Mutating a minibinder against a DksA/TraR zinc finger domain

The surface covered by the binder combined charged helical faces with a small hydrophobic patch where a helix ran into a loop. It belonged to a zinc finger DksA/TraR C4-type domain-containing protein from the Parcubacteria group. All structures were modelled, and every verdict on binding is a prediction from a computed interface score, not a measurement.

Target sequence: MGEIKMTKEEIKKYKGVLEQEKARLEKEVAEHEKLVDFGVDIDGADEEADEAEEMGNQMAISHDLRKRLTEIEGAFDRMKNGTYGKCVRCGGEISKEVLEIVPESELCAKCKKAG

Starting binder, 74 residues: PMPASVEARLEEYRAMVERYKKMTDPKEAERLFNELLKIHADLRNIGMAMPDTPEVQRLRRWNHSLIMETLNAQ

The two are predicted to dock like this:
Amino acid sequence: MGEIKMTKEEIKKYKGVLEQEKARLEKEVAEHEKLVDFGVDIDGADEEADEAEEMGNQMAISHDLRKRLTEIEGAFDRMKNGTYGKCVRCGGEISKEVLEIVPESELCAKCKKAG
Amino acid sequence: PMPASVEARLEEYRAMVERYKKMTDPKEAERLFNELLKIHADLRNIGMAMPDTPEVQRLRRWNHSLIMETLNAQ
């Protein structure tokens, strides 16, 4: 029985998935940040209150999306330096079950739960 | 617009995530986790096949958020 090891084909698959997701998220970030720019330029008391709430929602979405983009870039770095699939906290393997769902994950399930 | 069947599936998914987070029976928790993985994959494929509208973007964000909750509760 050979050791379970991530193949070049599996890494290439996950990289392709992440590249596609990165492009999608980048477009989405640009869309939300464009709406924030328009809200800053609009004046009016009642409109400003509604625009402030909408701007807050758009900024929150943009921040979450940018965090995911950072995680994806981290996954690319780990693919490049040969540590992809290893938990950055404990060094244990991240299950392929997790990577099929969240290929950008840097933590195993145990370390995600521990915080 | 988002098909009603997809919206119903997403609400089902959200409810099942809450059940998983509260499940204490290891055998049932494993079964729910595997079911959640299948639902997540189905919704991801649906979202990838749909036009990139604000509603579909919201689906993708919600699906991602729910699976992250599932993984963090594992």
């Amino acid at each position: 029985m050979g050791e379970i090891k991530m193949t070049k084909e599996e890494i290439k698959k996950y990289k392709g998935v992440l590249e596609q997701e990165k492009a999608r998220l980048e477009k989405e970030v640009a869309e939300h940040e464009k709406l924030v720019d328009f809200g800053v330029d609009i004046d009016g008391a009642d409109e400003e209150a509604d625009e402030a709430e909408e701007m807050g929602n758009q900024m929150a979405i943009s921040h979450d999306l940018r965090k995911r983009l950072t995680e994806i870039e981290g996954a690319f770095d780990r693919m490049k330096n040969g540590t992809y699939g290893k938990c950055v906290r404990c060094g244990g393997e991240i299950s392929k079950e997790v990577l099929e769902i969240v290929p950008e994950s840097e933590l195993c399930a145990k370390c995600k739960k521990a915080g | 617009p988002m098909p009603a069947s997809v919206e119903a599936r997403l609400e089902e998914y959200r409810a099942m995530v809450e059940r998983y987070k509260k499940m204490t029976d290891p055998k049932e928790a494993e079964r729910l986790f595997n079911e959640l993985l299948k639902i997540h994959a189905d919704l991801r494929n649906i979202g990838m096949a749909m036009p990139d509208t604000p509603e579909v973007q919201r689906l993708r964000r919600w699906n991602h958020s729910l699976i992250m909750e599932t993984l963090n509760a594992q």

The binder initially met the target with helices 2 and 3. Its L37, H40, I67, M68 and L71 gathered around target I101 and V102, while its Q57 and R61 faced the acidic target residues E28 and E31. Each variant was made from the baseline, the best design up to that point, and compared with it. Mutations always refer to the binder.

Variant 1. F33M with M48Y scored far below the baseline. Both positions lay on helix 2, where F33 had grazed target E97 and M48 had grazed target Q20 and R24. The variant could not be placed on the target with confidence, so its contacts were unknown. A rigid tyrosine may have fitted less easily than the flexible methionine, but the loss could have come from either mutation.

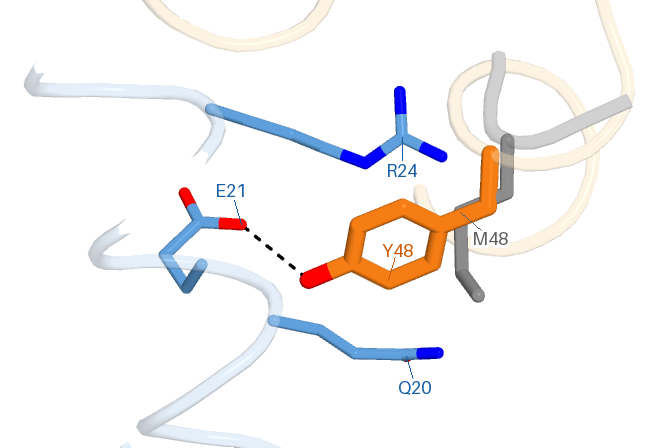
M48Y near target Q20, E21 and R24, with the old side chain in gray, the new one in orange and target residues in blue. These views use one predicted model apiece and draw its polar contacts as dashes; only those that persist from model to model count as bonds in the text.

Variant 2. H64T, on helix 3, was greatly inferior by the score. The histidine had lain against target R68 and hydrogen bonded to it, whereas the threonine variant yielded no reliable model of the complex. A flat imidazole ring can rest against an arginine side chain. Threonine is shorter, branched and less comfortable in a helix, and probably could not supply the same surface.

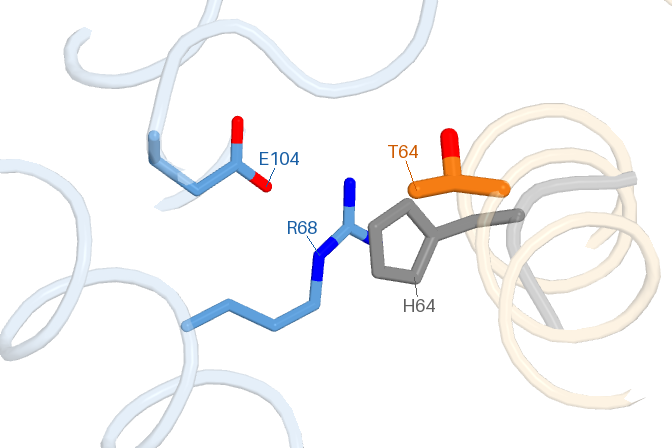
H64T beside target R68 and E104, with the variant overlaid on the earlier design's pose.

Variant 3. R60M with I67L, both on helix 3, scored about level with the baseline. Binder R60 had sat close to the like charge of target R24, and methionine replaced that pairing with neutral packing. Binder I67 had touched target I101, and leucine reached V102 as well. Elsewhere, binder M48 settled against target Q20, but binder M68 lost target V102. The gains and the loss may have offset each other, and neither mutation was kept.

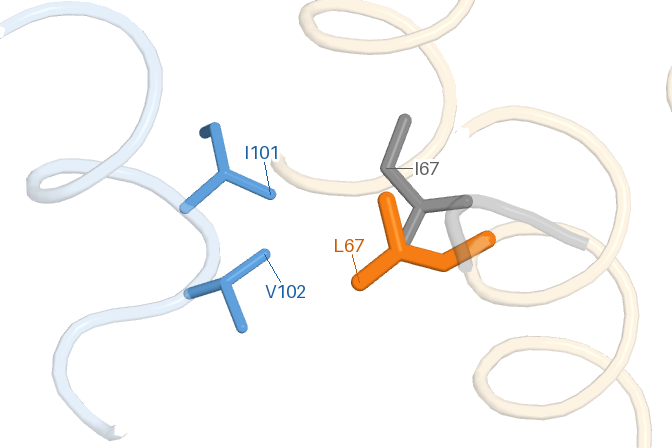
I67L next to target I101 and V102.

Variant 4. R60K with L71M scored below the baseline. Lysine kept a positive charge near target R24, leaving any repulsion in place. Near the end of helix 3, binder L71 had rested on target V102, but methionine lay against target V98 and K112 instead. Binder M68 also let go of V102. Poorer coverage of this valine was a plausible cause, although the two mutations were not tested separately.

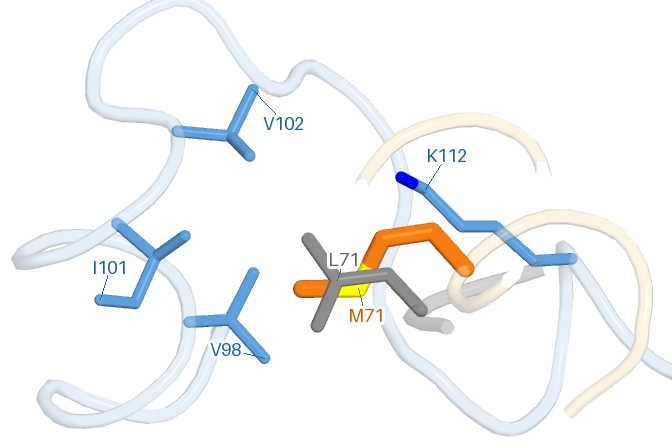
L71M among target V98, I101, V102 and K112.

Variant 5. With M68F, the score fell far below the baseline. The methionine on helix 3 had packed against target V102, and the phenylalanine variant had no dependable placement. Both side chains are hydrophobic, so the difficulty was probably shape: an unbranched chain can bend around a neighbour where a broad ring cannot.

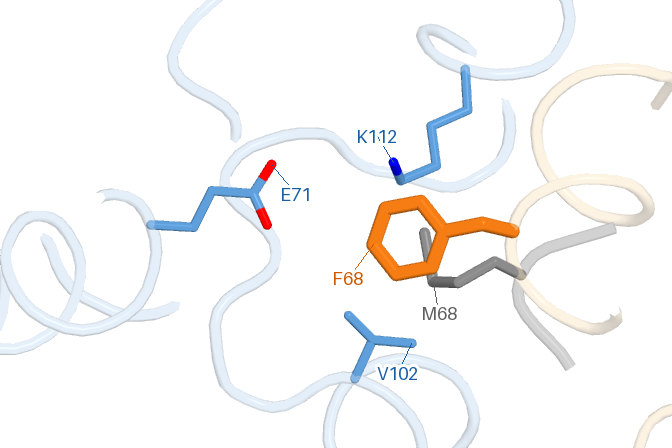
M68F with target E71, V102 and K112.

Variant 6. L71A was also far inferior by the score. The leucine had covered target V102, and with alanine the binding arrangement became uncertain. A lone methyl group probably left the hydrophobic patch partly exposed. Because this mutation came alone, it showed that the prediction depended on the side chain at this position.

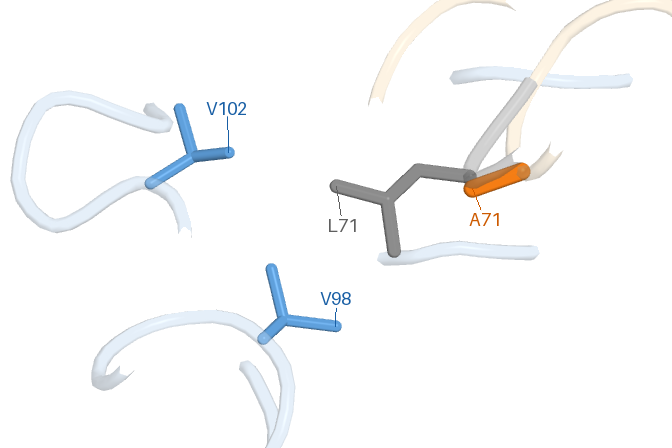
L71A near target V98 and V102, with the variant superimposed on the earlier design's pose.

Variant 7. L37F with N72E left the score essentially unchanged. On helix 2, phenylalanine met the same target residues as leucine had, E97 and I101, suggesting room for a larger hydrophobic group. On helix 3, binder N72 had brushed target K112 and K113. Glutamate only brushed K113 and formed no salt bridge, despite the complementary charge. The pair was not carried forward.

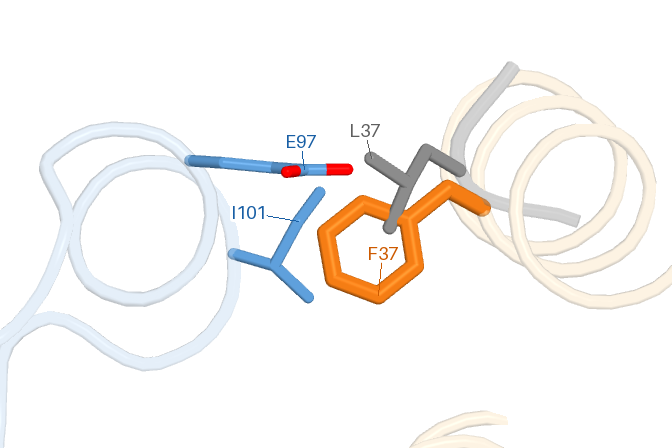
L37F beside target E97 and I101.

Variant 8. A73Q scored well below the baseline, by a large margin. The alanine, in the binder's terminal loop, had made no lasting contact with the target, yet the glutamine variant could not be confidently positioned. The contacts did not explain this result.

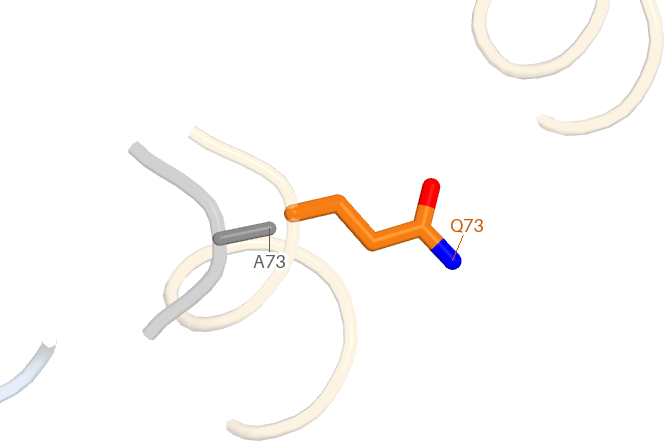
A73Q, with no target residue near enough to be drawn.

Variant 9. R61D was far inferior to the baseline by the score. From helix 3, binder R61 had formed a salt bridge with target E28 and laid its long side chain against target I61 and L65. No trustworthy complex emerged with aspartate. The mutation shortened the side chain and reversed its charge near a glutamate, so it probably sacrificed both the packing and the attraction.

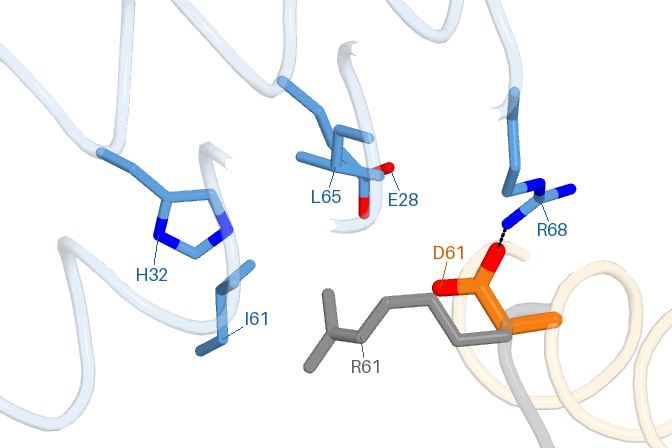
R61D with target E28, H32, I61, L65 and R68.

Variant 10. R61I likewise scored far below the baseline and gave no settled binding arrangement. Isoleucine might have suited target I61 and L65 chemically, but it lacked arginine's reach and could not pair with target E28. Hydrophobic character alone appeared insufficient here.

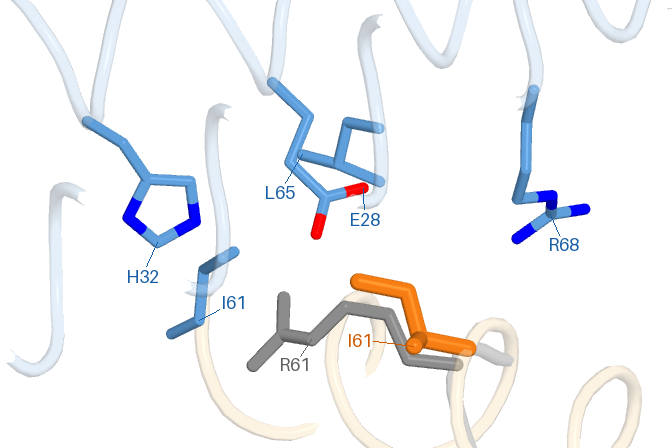
R61I near target E28, H32, I61, L65 and R68, with the variant placed on the earlier design's pose.

Variant 11. R61H scored below the baseline, though less severely than the previous two substitutions. Histidine retained contact with target I61, and both touched and hydrogen bonded to target D64, but it lost target L65 and the salt bridge to E28. Binder R60 took over that bridge, while binder D52 came near the like charge of E28. These rearrangements may have compensated in part. Together, the substitutions suggested that this position needed both length and positive charge.

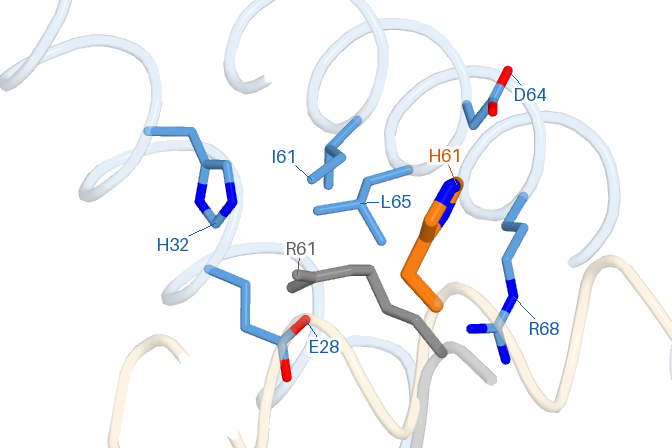
R61H among target E28, H32, I61, D64, L65 and R68.

Variant 12. N45R, on helix 2, scored above the baseline. Neither asparagine nor arginine held a steady contact with the target, so the contacts offered no explanation. Arginine favours helices more than asparagine does, and its charge could have complemented nearby acidic surface from a distance, but both ideas remained conjecture. N45R was carried forward into the new baseline.

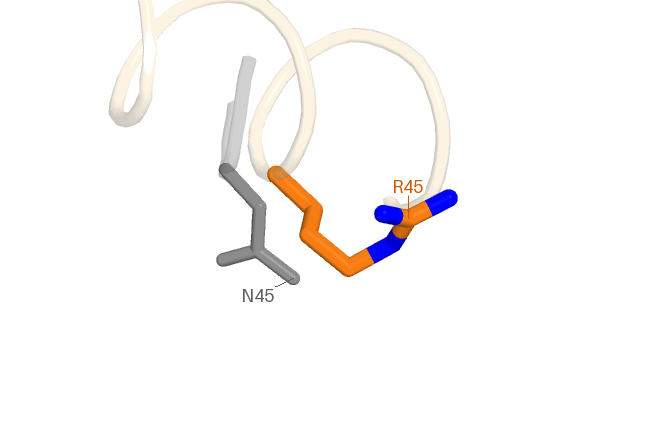
N45R, with no target residue close enough to appear.

Variant 13. Y20D with F33D was inferior by the score. Binder Y20 on helix 1 and F33 on helix 2 had no persistent target contacts in this baseline, and neither did the aspartates. Binder A41 and R44 gained packing against target I101, while binder M48 lost target R24. Replacing aromatic rings with short, charged groups may have disturbed the binder's own packing, though the effect could not be assigned to either site. The baseline was retained.

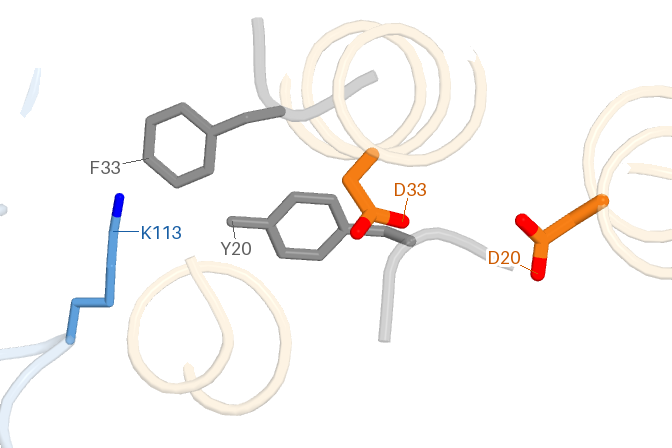
F33D and Y20D, shown with target K113.

Variant 14. H40F with N72T was superior by the score. On helix 2, phenylalanine only skimmed target I101, as histidine had in this baseline. On helix 3, threonine kept a faint contact with target K112 but not K113. The clearer changes lay elsewhere: binder R44 packed against target I101 and P103, while binder M48 lost target R24, and binder H64 lost its hydrogen bond to target R68 but stayed against it. A closer fit around I101 may have outweighed those losses. Neither mutation could be credited alone, and both joined N45R in the baseline.

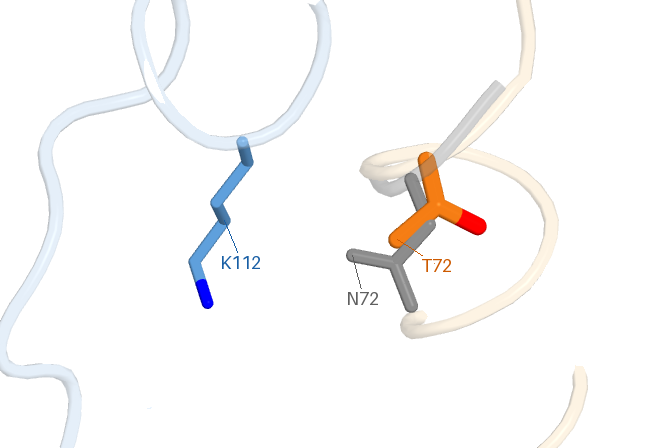
N72T beside target K112.

Variant 15. E12A with M68Q scored on a par with the baseline. Position 12, on binder helix 1, stayed clear of the target. Binder M68 had packed against target V102, whereas glutamine only grazed V102 and K112. Glutamine resembles methionine in length and flexibility, so the result fitted the idea that shape mattered more than hydrophobicity here, although E12A could have masked a cost. The pair was not adopted.

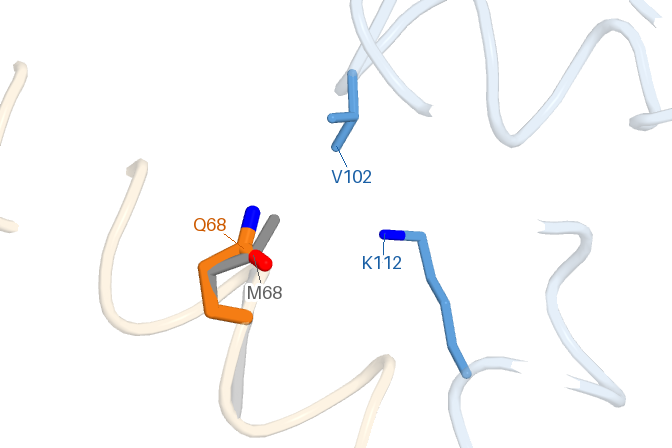
M68Q near target V102 and K112.

Variant 16. M16R made no appreciable difference to the score. Neither side chain at this helix 1 position engaged the target steadily. The site appeared to tolerate a charge without benefiting from it, and methionine stayed.

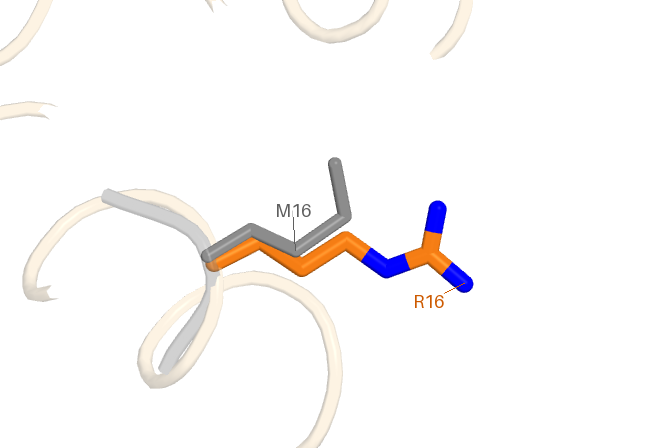
M16R, with no target residue within drawing range.

Variant 17. F33I with H64Q scored far below the baseline. Binder F33 had by now come to rest against target K113, a contact that isoleucine did not maintain. Glutamine at position 64 preserved the packing on target R68 and added a hydrogen bond to it. However, binder R44 approached the like charge of R68, and binder M68 lost target V102. Either mutation might have been responsible, but a hydrogen bond to R68 was evidently not enough to protect the score.

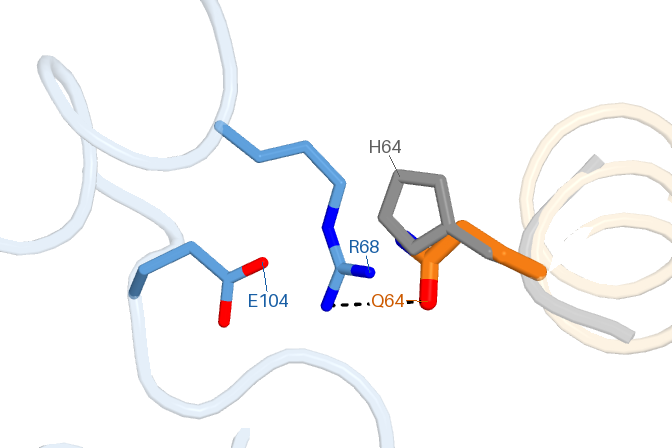
H64Q with target R68 and E104.

Variant 18. L59Q with Q74N was greatly inferior by the score. Position 59 on helix 3 had no stable target contact before or after, and shortening the terminal Q74 removed a glancing contact with target K113. Binder Y20 gained a hydrogen bond to K113, binder F40 packed against target I101, and binder R44 hydrogen bonded to the backbone of target E100, while binder L71 lost I101. These shifts did not readily explain so large a drop. The leucine at position 59 may have supported the binder's own fold.

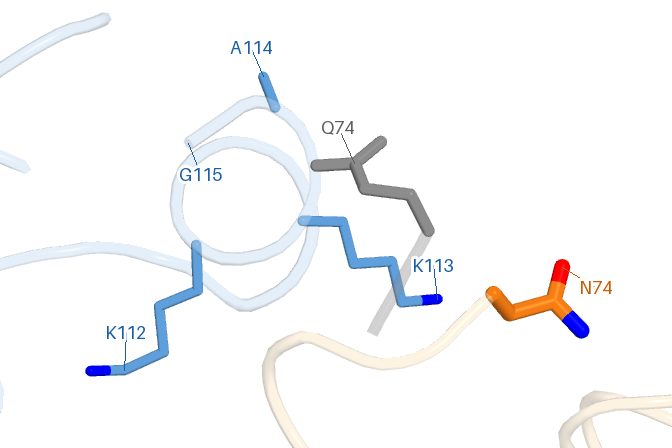
Q74N near target K112, K113, A114 and G115.

Variant 19. F40Y scored far below the baseline. Tyrosine packed against target I101, which phenylalanine had merely skimmed, and binder M48 regained target R24. Yet binder R44 lost its packing on target I101 and P103, binder F33 lost target K113, and binder D52 came near the like charge of target E31. The added hydroxyl may have shifted the binder, improving a local contact at the expense of the wider fit. Phenylalanine was retained.

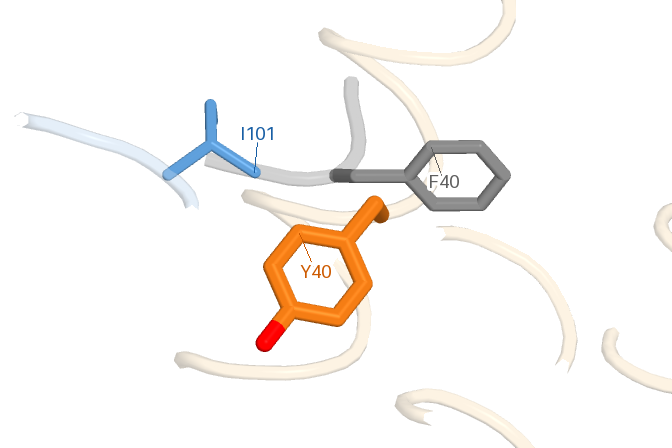
F40Y next to target I101.

The best design overall was variant 14, carrying H40F, N45R and N72T. It scored far above the starting binder, and its interface was predicted with confidence.

Final binder: PMPASVEARLEEYRAMVERYKKMTDPKEAERLFNELLKIFADLRRIGMAMPDTPEVQRLRRWNHSLIMETLTAQ

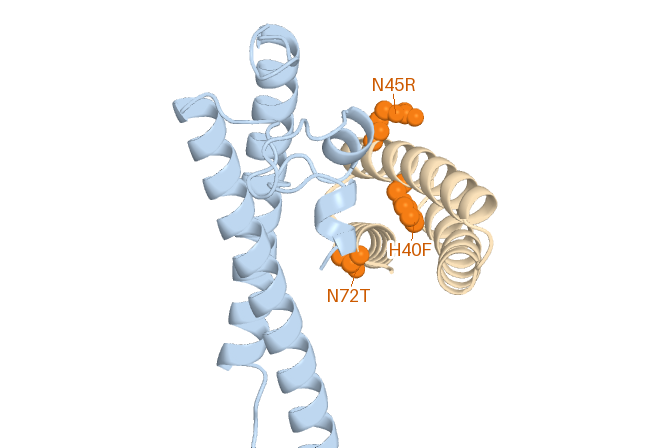
The whole final complex, with the target in pale blue, the binder in pale orange and the side chains that differ from the start as orange spheres.

On this target, the predictions favoured thorough coverage of the hydrophobic patch. In the final model, binder L37, I67 and L71 met target I101, binder M68 covered target V102, and binder L71 also reached target K112. Binder R44 lay against target I101 and P103 and hydrogen bonded to the I101 backbone. Around the edges, binder F33 rested on target K113 and binder M48 on target V17 and Q20.

On the charged helices, the predictions favoured arginine at binder position 61, long enough to pack on target I61 and L65 while pairing with E28 and hydrogen bonding to H32. Histidine was preferred at binder position 64, against target R68. Binder Q57 hydrogen bonded to target E31, and binder D52 formed a salt bridge with target K27. Binder R60 remained beside target R24, an apparently tolerable like-charge pairing.

The predictions further favoured arginine at binder position 45 and the combination of F40 and T72, though none made a strong direct contact. They favoured leucine at 71 and a flexible side chain at 68. The substitutions to avoid were aspartate, isoleucine or histidine at 61, threonine at 64, phenylalanine at 68, alanine at 71, tyrosine at 40 and glutamine at 73. A new contact was no guarantee of better predicted binding when the surrounding fit was lost.